Designing a minibinder against a nucleotide kinase from Elizabethkingia

Target sequence: MKKHLLIHGDLRSGKSLLIKNLLNNRTVFKIYCKDPFILSTNFLWSYGAEEKQVLHFEDVNKSIDPREFILYTGFIPVDTQGHKIFTINPRLIIEYSNEIEIPNEHSFIRMFHVVNTNTISYREIISLIHKWNEYTWNK

Starting binder sequence: SVSPAVLHLAGGYIPKPGQADDEELDLRLSVIVDRMVRIATDEEIEQFAKLLKRVGLLKEFIKVVEKKLKENPGSEGIKKILEIAKKVNQ

This is the structural model for those sequences.
């Protein structure tokens, strides 16, 4: 399974239930993406992000290009309390508020396991949750 | 140390030559160009281009910017980025 998830689909398509299961027993830093400007200010999410297993970009507006999130894959500097910079390498969940068009570049596709909640079957959901939980969180 | 302009524009890191395949590198640079058009000052663009020159990526960045300009020839933002990057490359 790929390290990062991109989840999209319409309201009431089951996104919230899926994400609840993925976040169960995980330490999560939530980033509310209603304002596209916030994605360009890395310093806004420095407090506590260095301690979390998952960065959850919540409620992403469909106007935001999914390719933007490639910049948050890999080693991310975070400015902690006291202005010491740490490098973190988190697992991402990108949650779009709507169904979106998915980029077809191979470099994007390699990084993100894409889930369309309008079309995913129950069996596929169970398999996804199982594979997500097999990830080694002790890295 | 890492400059604030690099942290603001790059989001994560800039791979050194050989640390990422060419397709991944080009995608990262393309996304950075889109971010620059949206929010970058001329000084931030210049500082980023100087960093890319030091790490051997400035010519690849110029190729990416030229491709993006061809796709959107009316973009004054992309034209400005290209102008600054070429000046730094001299």
């Amino acid at each position: 399974m790929k390290k990062h998830l991109l989840i999209h689909g319409d309201l009431r398509s089951g996104k919230s239930l899926l994400i609840k299961n993925l976040l169960n027993n995980r330490t999560v830093f939530k980033i509310y993406c209603k304002d596209p400007f916030i994605l360009s200010t890395n310093f806004l999410w420095s407090y506590g992000a260095e301690e979390k297993q998952v960065l959850h970009f919540e409620d992403v507006n469909k106007s935001i290009d999914p390719r933007e999130f490639i910049l948050y894959t890999g080693f991310i500097p975070v400015d902690t309390q006291g202005h010491k910079i740490f490098t973190i390498n988190p697992r991402l969940i990108i949650e779009y508020s709507n169904e979106i068009e998915i980029p077809n570049e191979h470099s994007f596709i390699r990084m993100f396991h894409v889930v369309n909640t309008n079309t995913i079957s129950y069996r596929e959901i169970i398999s996804l949750i199982h594979k997500w939980n097999e990830y080694t969180w002790n890295k | 140390s890492v400059s604030p302009a690099v942290l603001h524009l790059a989001g994560g890191y800039i791979p050194k030559p050989g640390q990422a395949d060419d397709e991944e590198l080009d995608l990262r640079l393309s996304v950075i160009v889109d971010r620059m058009v949206r929010i970058a000052t001329d000084e931030e663009i210049e500082q980023f281009a100087k960093l890319l020159k030091r790490v051997g990526l400035l010519k690849e960045f110029i190729k990416v910017v030229e491709k993006k300009l061809k796709e959107n020839p009316g973009s004054e933002g992309i034209k400005k980025i290209l102008e600054i990057a070429k000046k730094v490359n001299q």

All structures and binding effects described here are computed, not measured.

1. What happens when the starting binder takes Y to L at position 13, E to A at 23 and R to P at 28? Predicted affinity falls sharply, with no reliable pose. Originally, Y13 rests on target G74, E23 grazes target H106 and S107, and R28 hydrogen-bonds to target T73 and the I70 backbone. Proline cannot make those bonds and may distort the binder's second helix, though its share of the loss is unknown.

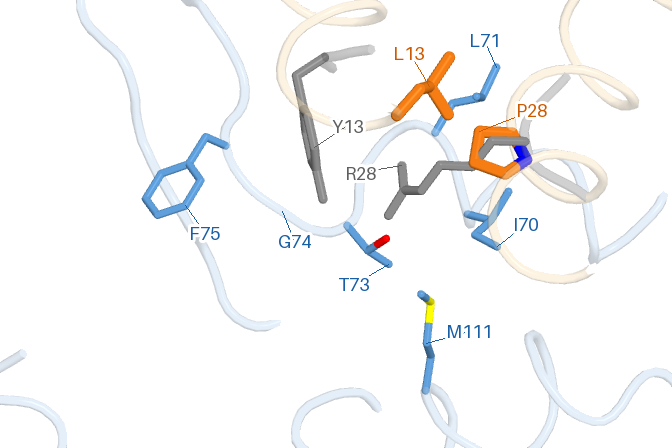
R to P at 28 and Y to L at 13, overlaid near target I70, T73 and G74, with old side chains gray, new ones orange and target residues blue. Each close-up shows one of several predicted models, with close polar atoms joined by dashes; the text follows the consensus of the predictions, so the two can differ.

2. How does the starting binder fare with H to F at position 8, P to L at 15 and L to F at 27? Computed binding goes up, and this candidate becomes the working design. H8, on the first helix, only brushes target N42, whereas F8 packs against target T41 and Y72. F27 keeps leucine's contacts with target R67, I70, S107 and F108 and adds E105. Position 15, in a loop, stays out of steady contact. The phenylalanines plausibly bury more surface, but neither is tested alone.

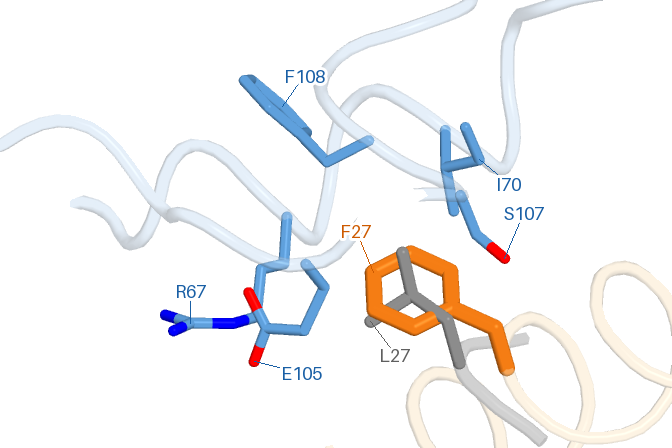
L to F at 27, with target R67, I70, E105, S107 and F108.

3. What follows from L to A at position 7 and E to T at 23? The candidate is inferior by the score, so the working design stands. L7 covers target P77 and I85, while the shorter alanine reaches only P77. E23 hydrogen-bonds to target H106, but threonine merely grazes S107. Binder D21 also loses its salt bridge to target R110, and binder F27 leaves target F108. Both positions seem to need their reach.

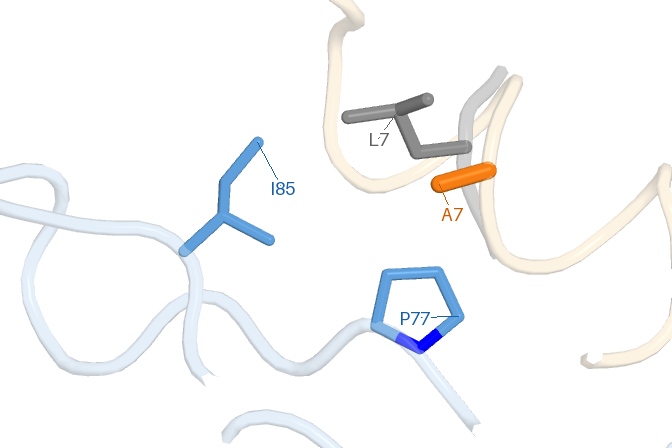
L to A at 7, with target P77 and I85.

4. What is the effect of L to I at position 9, Y to W at 13 and R to L at 28? Together they are predicted to diminish binding greatly, leaving no dependable pose. In the working design, L9 and Y13 only skim target L71 and F75, respectively. R28 hydrogen-bonds to target I70 and T73, which a leucine side chain cannot do, making it a reasonable suspect.

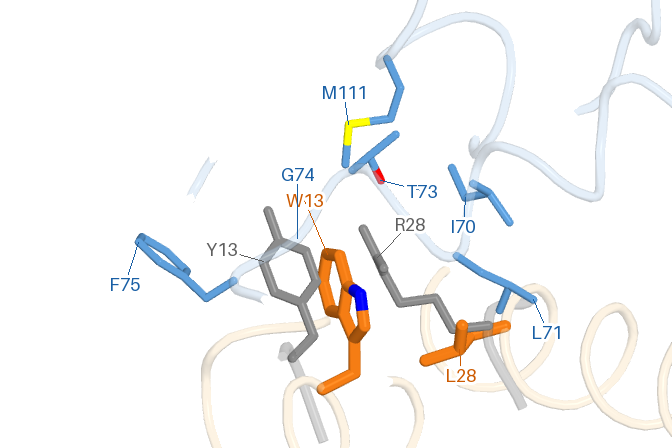
R to L at 28 and Y to W at 13, with target I70, T73, G74 and F75.

5. Where do A to L at position 5, F to P at 27 and R to A at 35 lead? Computed binding goes down steeply, and the binder cannot be placed with confidence. A5 has no steady contact to lose. Proline, however, removes the F27 ring and a helical backbone hydrogen bond, while alanine removes R35's salt bridge to target E68 and its packing on target L71. Either change could be costly.

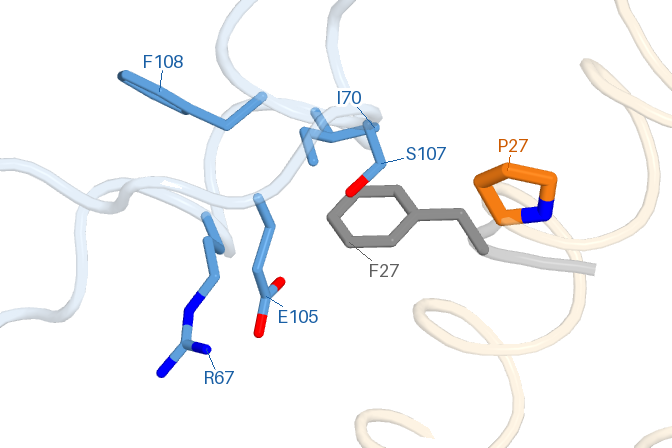
F to P at 27, with target R67, I70, E105, S107 and F108.

6. How do L to Y at position 7, F to H at 27 and R to I at 38 compare with the working design? They are far inferior by the score, and no credible pose emerges. Tyrosine may be too bulky for L7's place on target P77 and I85. Histidine is more polar than the ring it replaces, and isoleucine cannot keep R38's salt bridge to target E68.

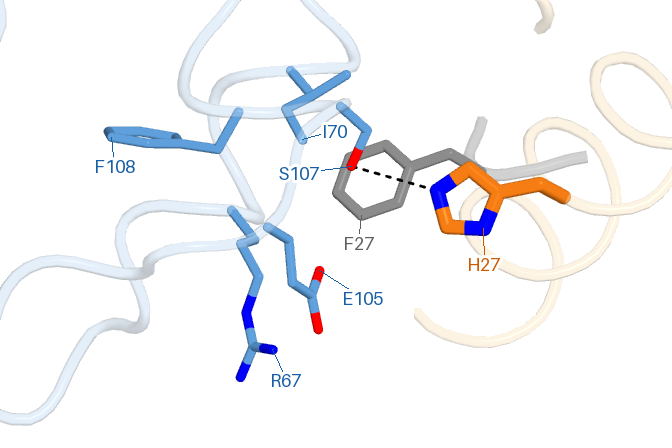
F to H at 27, with target R67, I70, E105, S107 and F108.

7. What comes of E to Y at position 24 and I to V at 39? Predicted affinity rises, and both replacements enter the working design. E24 forms a salt bridge with target R110; Y24 instead packs on target I70 and M111 and hydrogen-bonds to T73. Binder R28 trades its bond to T73 for one to the target L71 backbone. Position 39 goes from grazing target F37 to no steady contact, so the ring's nonpolar packing is the likelier source of the gain.

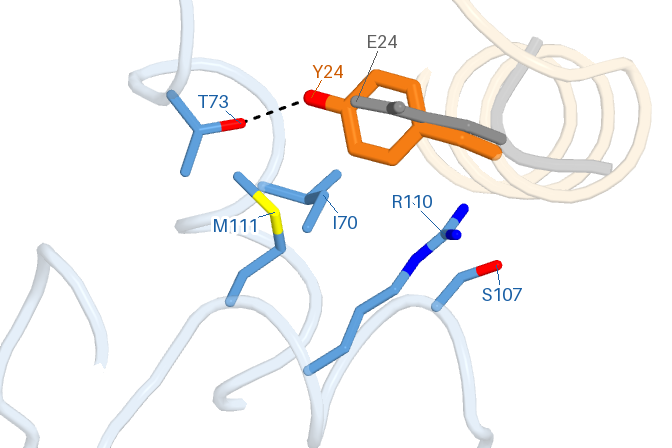
E to Y at 24, with target I70, T73, S107, R110 and M111.

8. What do F to K at position 8, Y to W at 24 and R to K at 38 do? Computed binding goes down heavily, and the binder shifts. F8 by now sits among target W45, L71, Y72 and I76, whereas K8 lies against target L39. W24 leaves target I70 and M111 for R110, while K38 preserves the salt bridge to target E68. A charge probably suits the hydrophobic site at 8 poorly, and tryptophan may be oversized at 24.

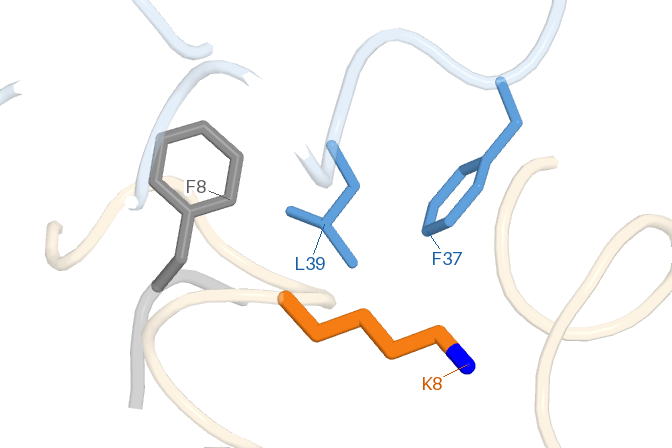
F to K at 8, overlaid, with target F37 and L39.

9. How does a candidate with V to I at position 2, Y to E at 24 and F to L at 27 perform? Its predicted affinity falls. Position 2 has no steady contact either way. E24 regains the salt bridge to target R110 but loses I70, and L27 holds only target I70 and S107, giving up R67, E105 and F108. The restored charge pair apparently cannot make up for the missing rings.

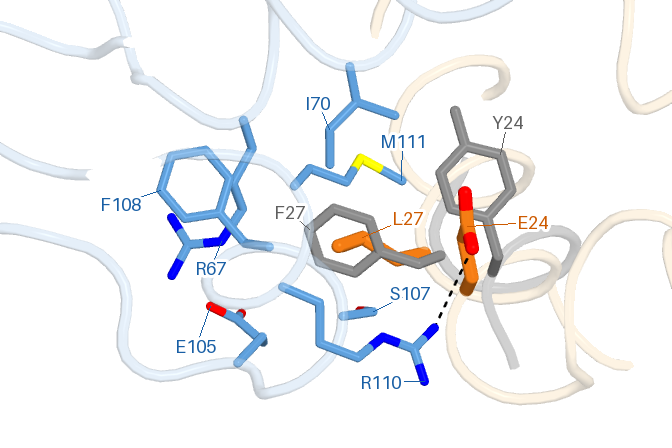
F to L at 27 and Y to E at 24, with target R67, I70, F108, R110 and M111.

10. What results from I to M at position 14, F to W at 27 and R to D at 35? The set is predicted to diminish binding severely, with no trustworthy pose. I14 is a loop residue without steady contact. Tryptophan may overfill the F27 site, and aspartate puts a negative charge where R35 pairs with the negative target E68, inviting repulsion.

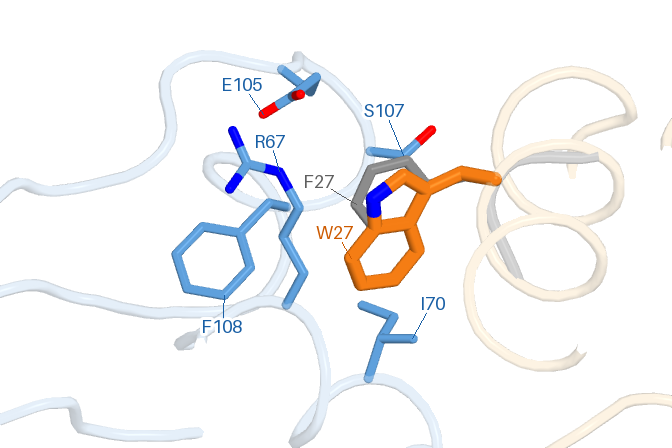
F to W at 27, overlaid, with target R67, I70, E105, S107 and F108.

11. What about I to Q at position 14, Y to N at 24 and I to W at 32? Predicted affinity falls a long way, and the binder's placement becomes uncertain. Small, polar asparagine is unlikely to cover target I70 and M111 as Y24 does. Tryptophan may also crowd target L71, against which I32 packs. I14 offers no contact that would explain the loss.

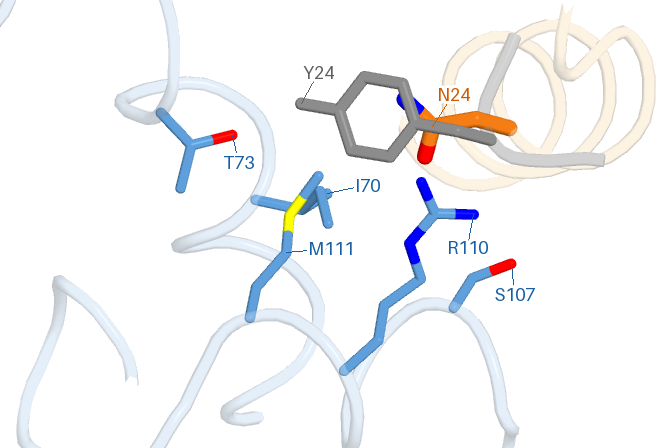
Y to N at 24, with target I70, T73, S107, R110 and M111.

12. How do I to L at position 14, Y to F at 24 and I to V at 32 affect the complex? They are predicted to boost binding and are carried into the working design. F24 keeps the packing on target I70 and M111 without tyrosine's bond to T73, suggesting that the ring is what matters. L14 has no steady contact, and V32 withdraws to the edge of target L71. Binder R28 gains packing on I70 but loses its bonds to the target backbone. These contacts do not clearly explain the improvement.

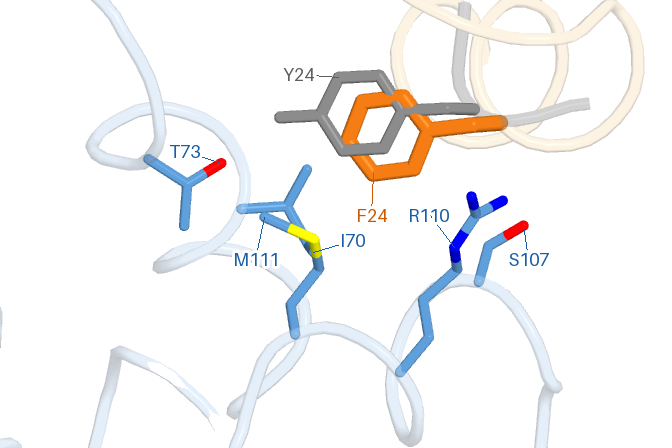
Y to F at 24, with target I70, T73, S107, R110 and M111.

13. What is the outcome of K to Q at position 16, V to I at 32 and V to T at 39? The candidate is much inferior by the score, and its pose moves. K16 grazes target F75, while Q16 packs on target G74. I32 restores packing on target L71, but binder R35 loses it, and T39 lacks V39's contact with target S40. Such modest exchanges do not readily account for so large a drop.

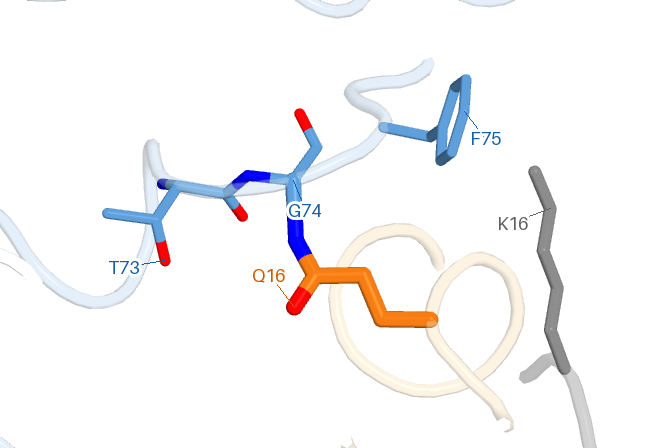
K to Q at 16, overlaid, with target T73, G74 and F75.

14. How does the design respond to F to Y at position 27, V to L at 31 and R to Y at 38? Computed binding goes down sharply, without a convincing pose. Tyrosine adds a hydroxyl that the F27 site may not accommodate. Leucine may be too large where V31 nestles against target R67, E68 and L71, and Y38 has no positive charge to offer E68.

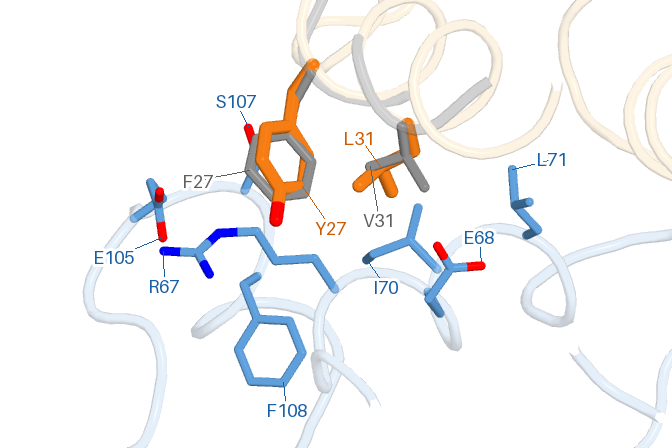
F to Y at 27 and V to L at 31, overlaid, with target R67, E68, I70, L71 and F108.

15. What do L to M at position 7 and R to M at 38 bring? Predicted affinity falls greatly, and no pose is well supported. Methionine is hydrophobic like L7, which rests on target P77, but is more flexible. At 38 it abolishes the salt bridge to target E68. Either replacement could be responsible.

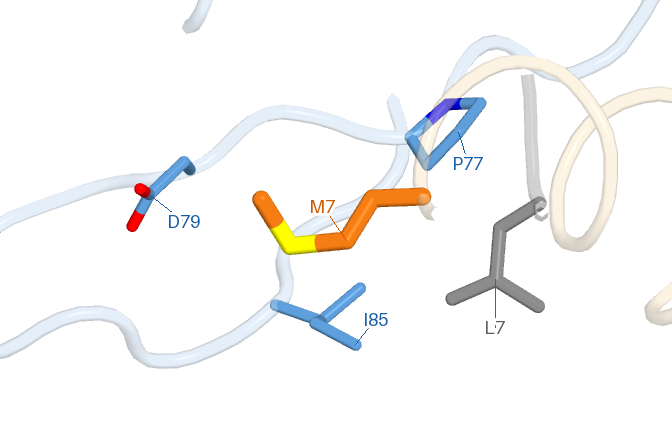
L to M at 7, with target P77, D79 and I85.

16. What if L to M at position 7 is paired with R to K at 38? This candidate is far inferior to the working design by the score, and it docks differently. M7 leaves target P77 for L44 and Y72, while binder F8 loses Y72. K38 makes no steady contact, although lysine reaches target E68 in candidate 8. Keeping a positive charge at 38 thus appears insufficient, at least alongside M7.

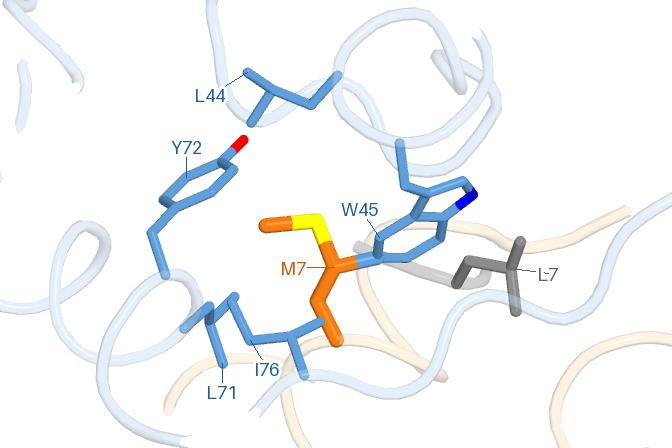
L to M at 7, overlaid, with target L44, W45, L71, Y72 and I76.

17. What happens with P to L at position 4 and K to M at 16? The pair is predicted to diminish binding substantially, and the binder changes position. P4 packs on target D79, whereas L4 has no steady partner. M16 packs on target F75, which K16 only brushes, and binder R35 leaves target L71. Proline may help set the start of the first helix, but the replacements cannot be separated.

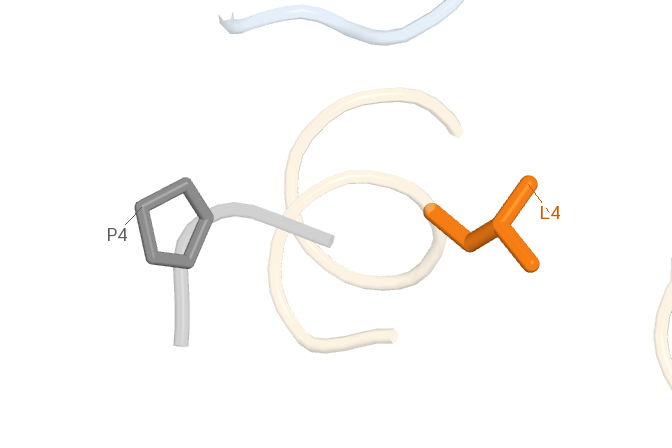
P to L at 4, shown as an overlay.

Candidate 12 is the best overall, far superior to the starting binder by the score, with a confidently predicted interface. It carries F8, L14, L15, F24, F27, V32 and V39.

Final binder sequence: SVSPAVLFLAGGYLLKPGQADDEFLDFRLSVVVDRMVRVATDEEIEQFAKLLKRVGLLKEFIKVVEKKLKENPGSEGIKKILEIAKKVNQ

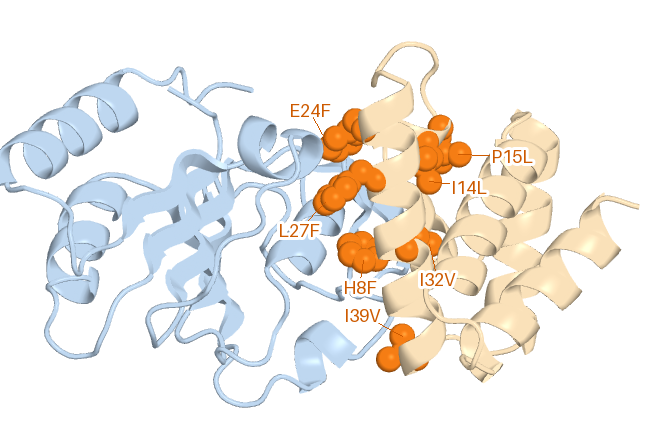
The final complex, with the target pale blue, the binder pale orange and side chains that differ from the start as orange spheres.

The predictions favor a binder that lays phenylalanine rings on this target's nonpolar patches: F8 on target L71 and Y72, F24 on target I70 and M111, and F27 among target R67, I70, E105, S107 and F108. Tyrosine also serves at 24. Around the rings, they favor binder P4 on target D79, L7 on target P77, a compact V31 against target L71, and R28 lying along target I70 and L71. The polar support comes from binder R35 and R38 pairing with target E68, binder D21 with target R110, and binder E23 with target H106. A backbone hydrogen bond also joins binder G12 to target F75.

The predictions disfavor proline within the second helix, tryptophan or small polar residues at 24 and 27, a charge at 8, and replacing L7 or the arginines at 28, 35 and 38. Because every candidate combines replacements, these preferences for individual positions remain inferences.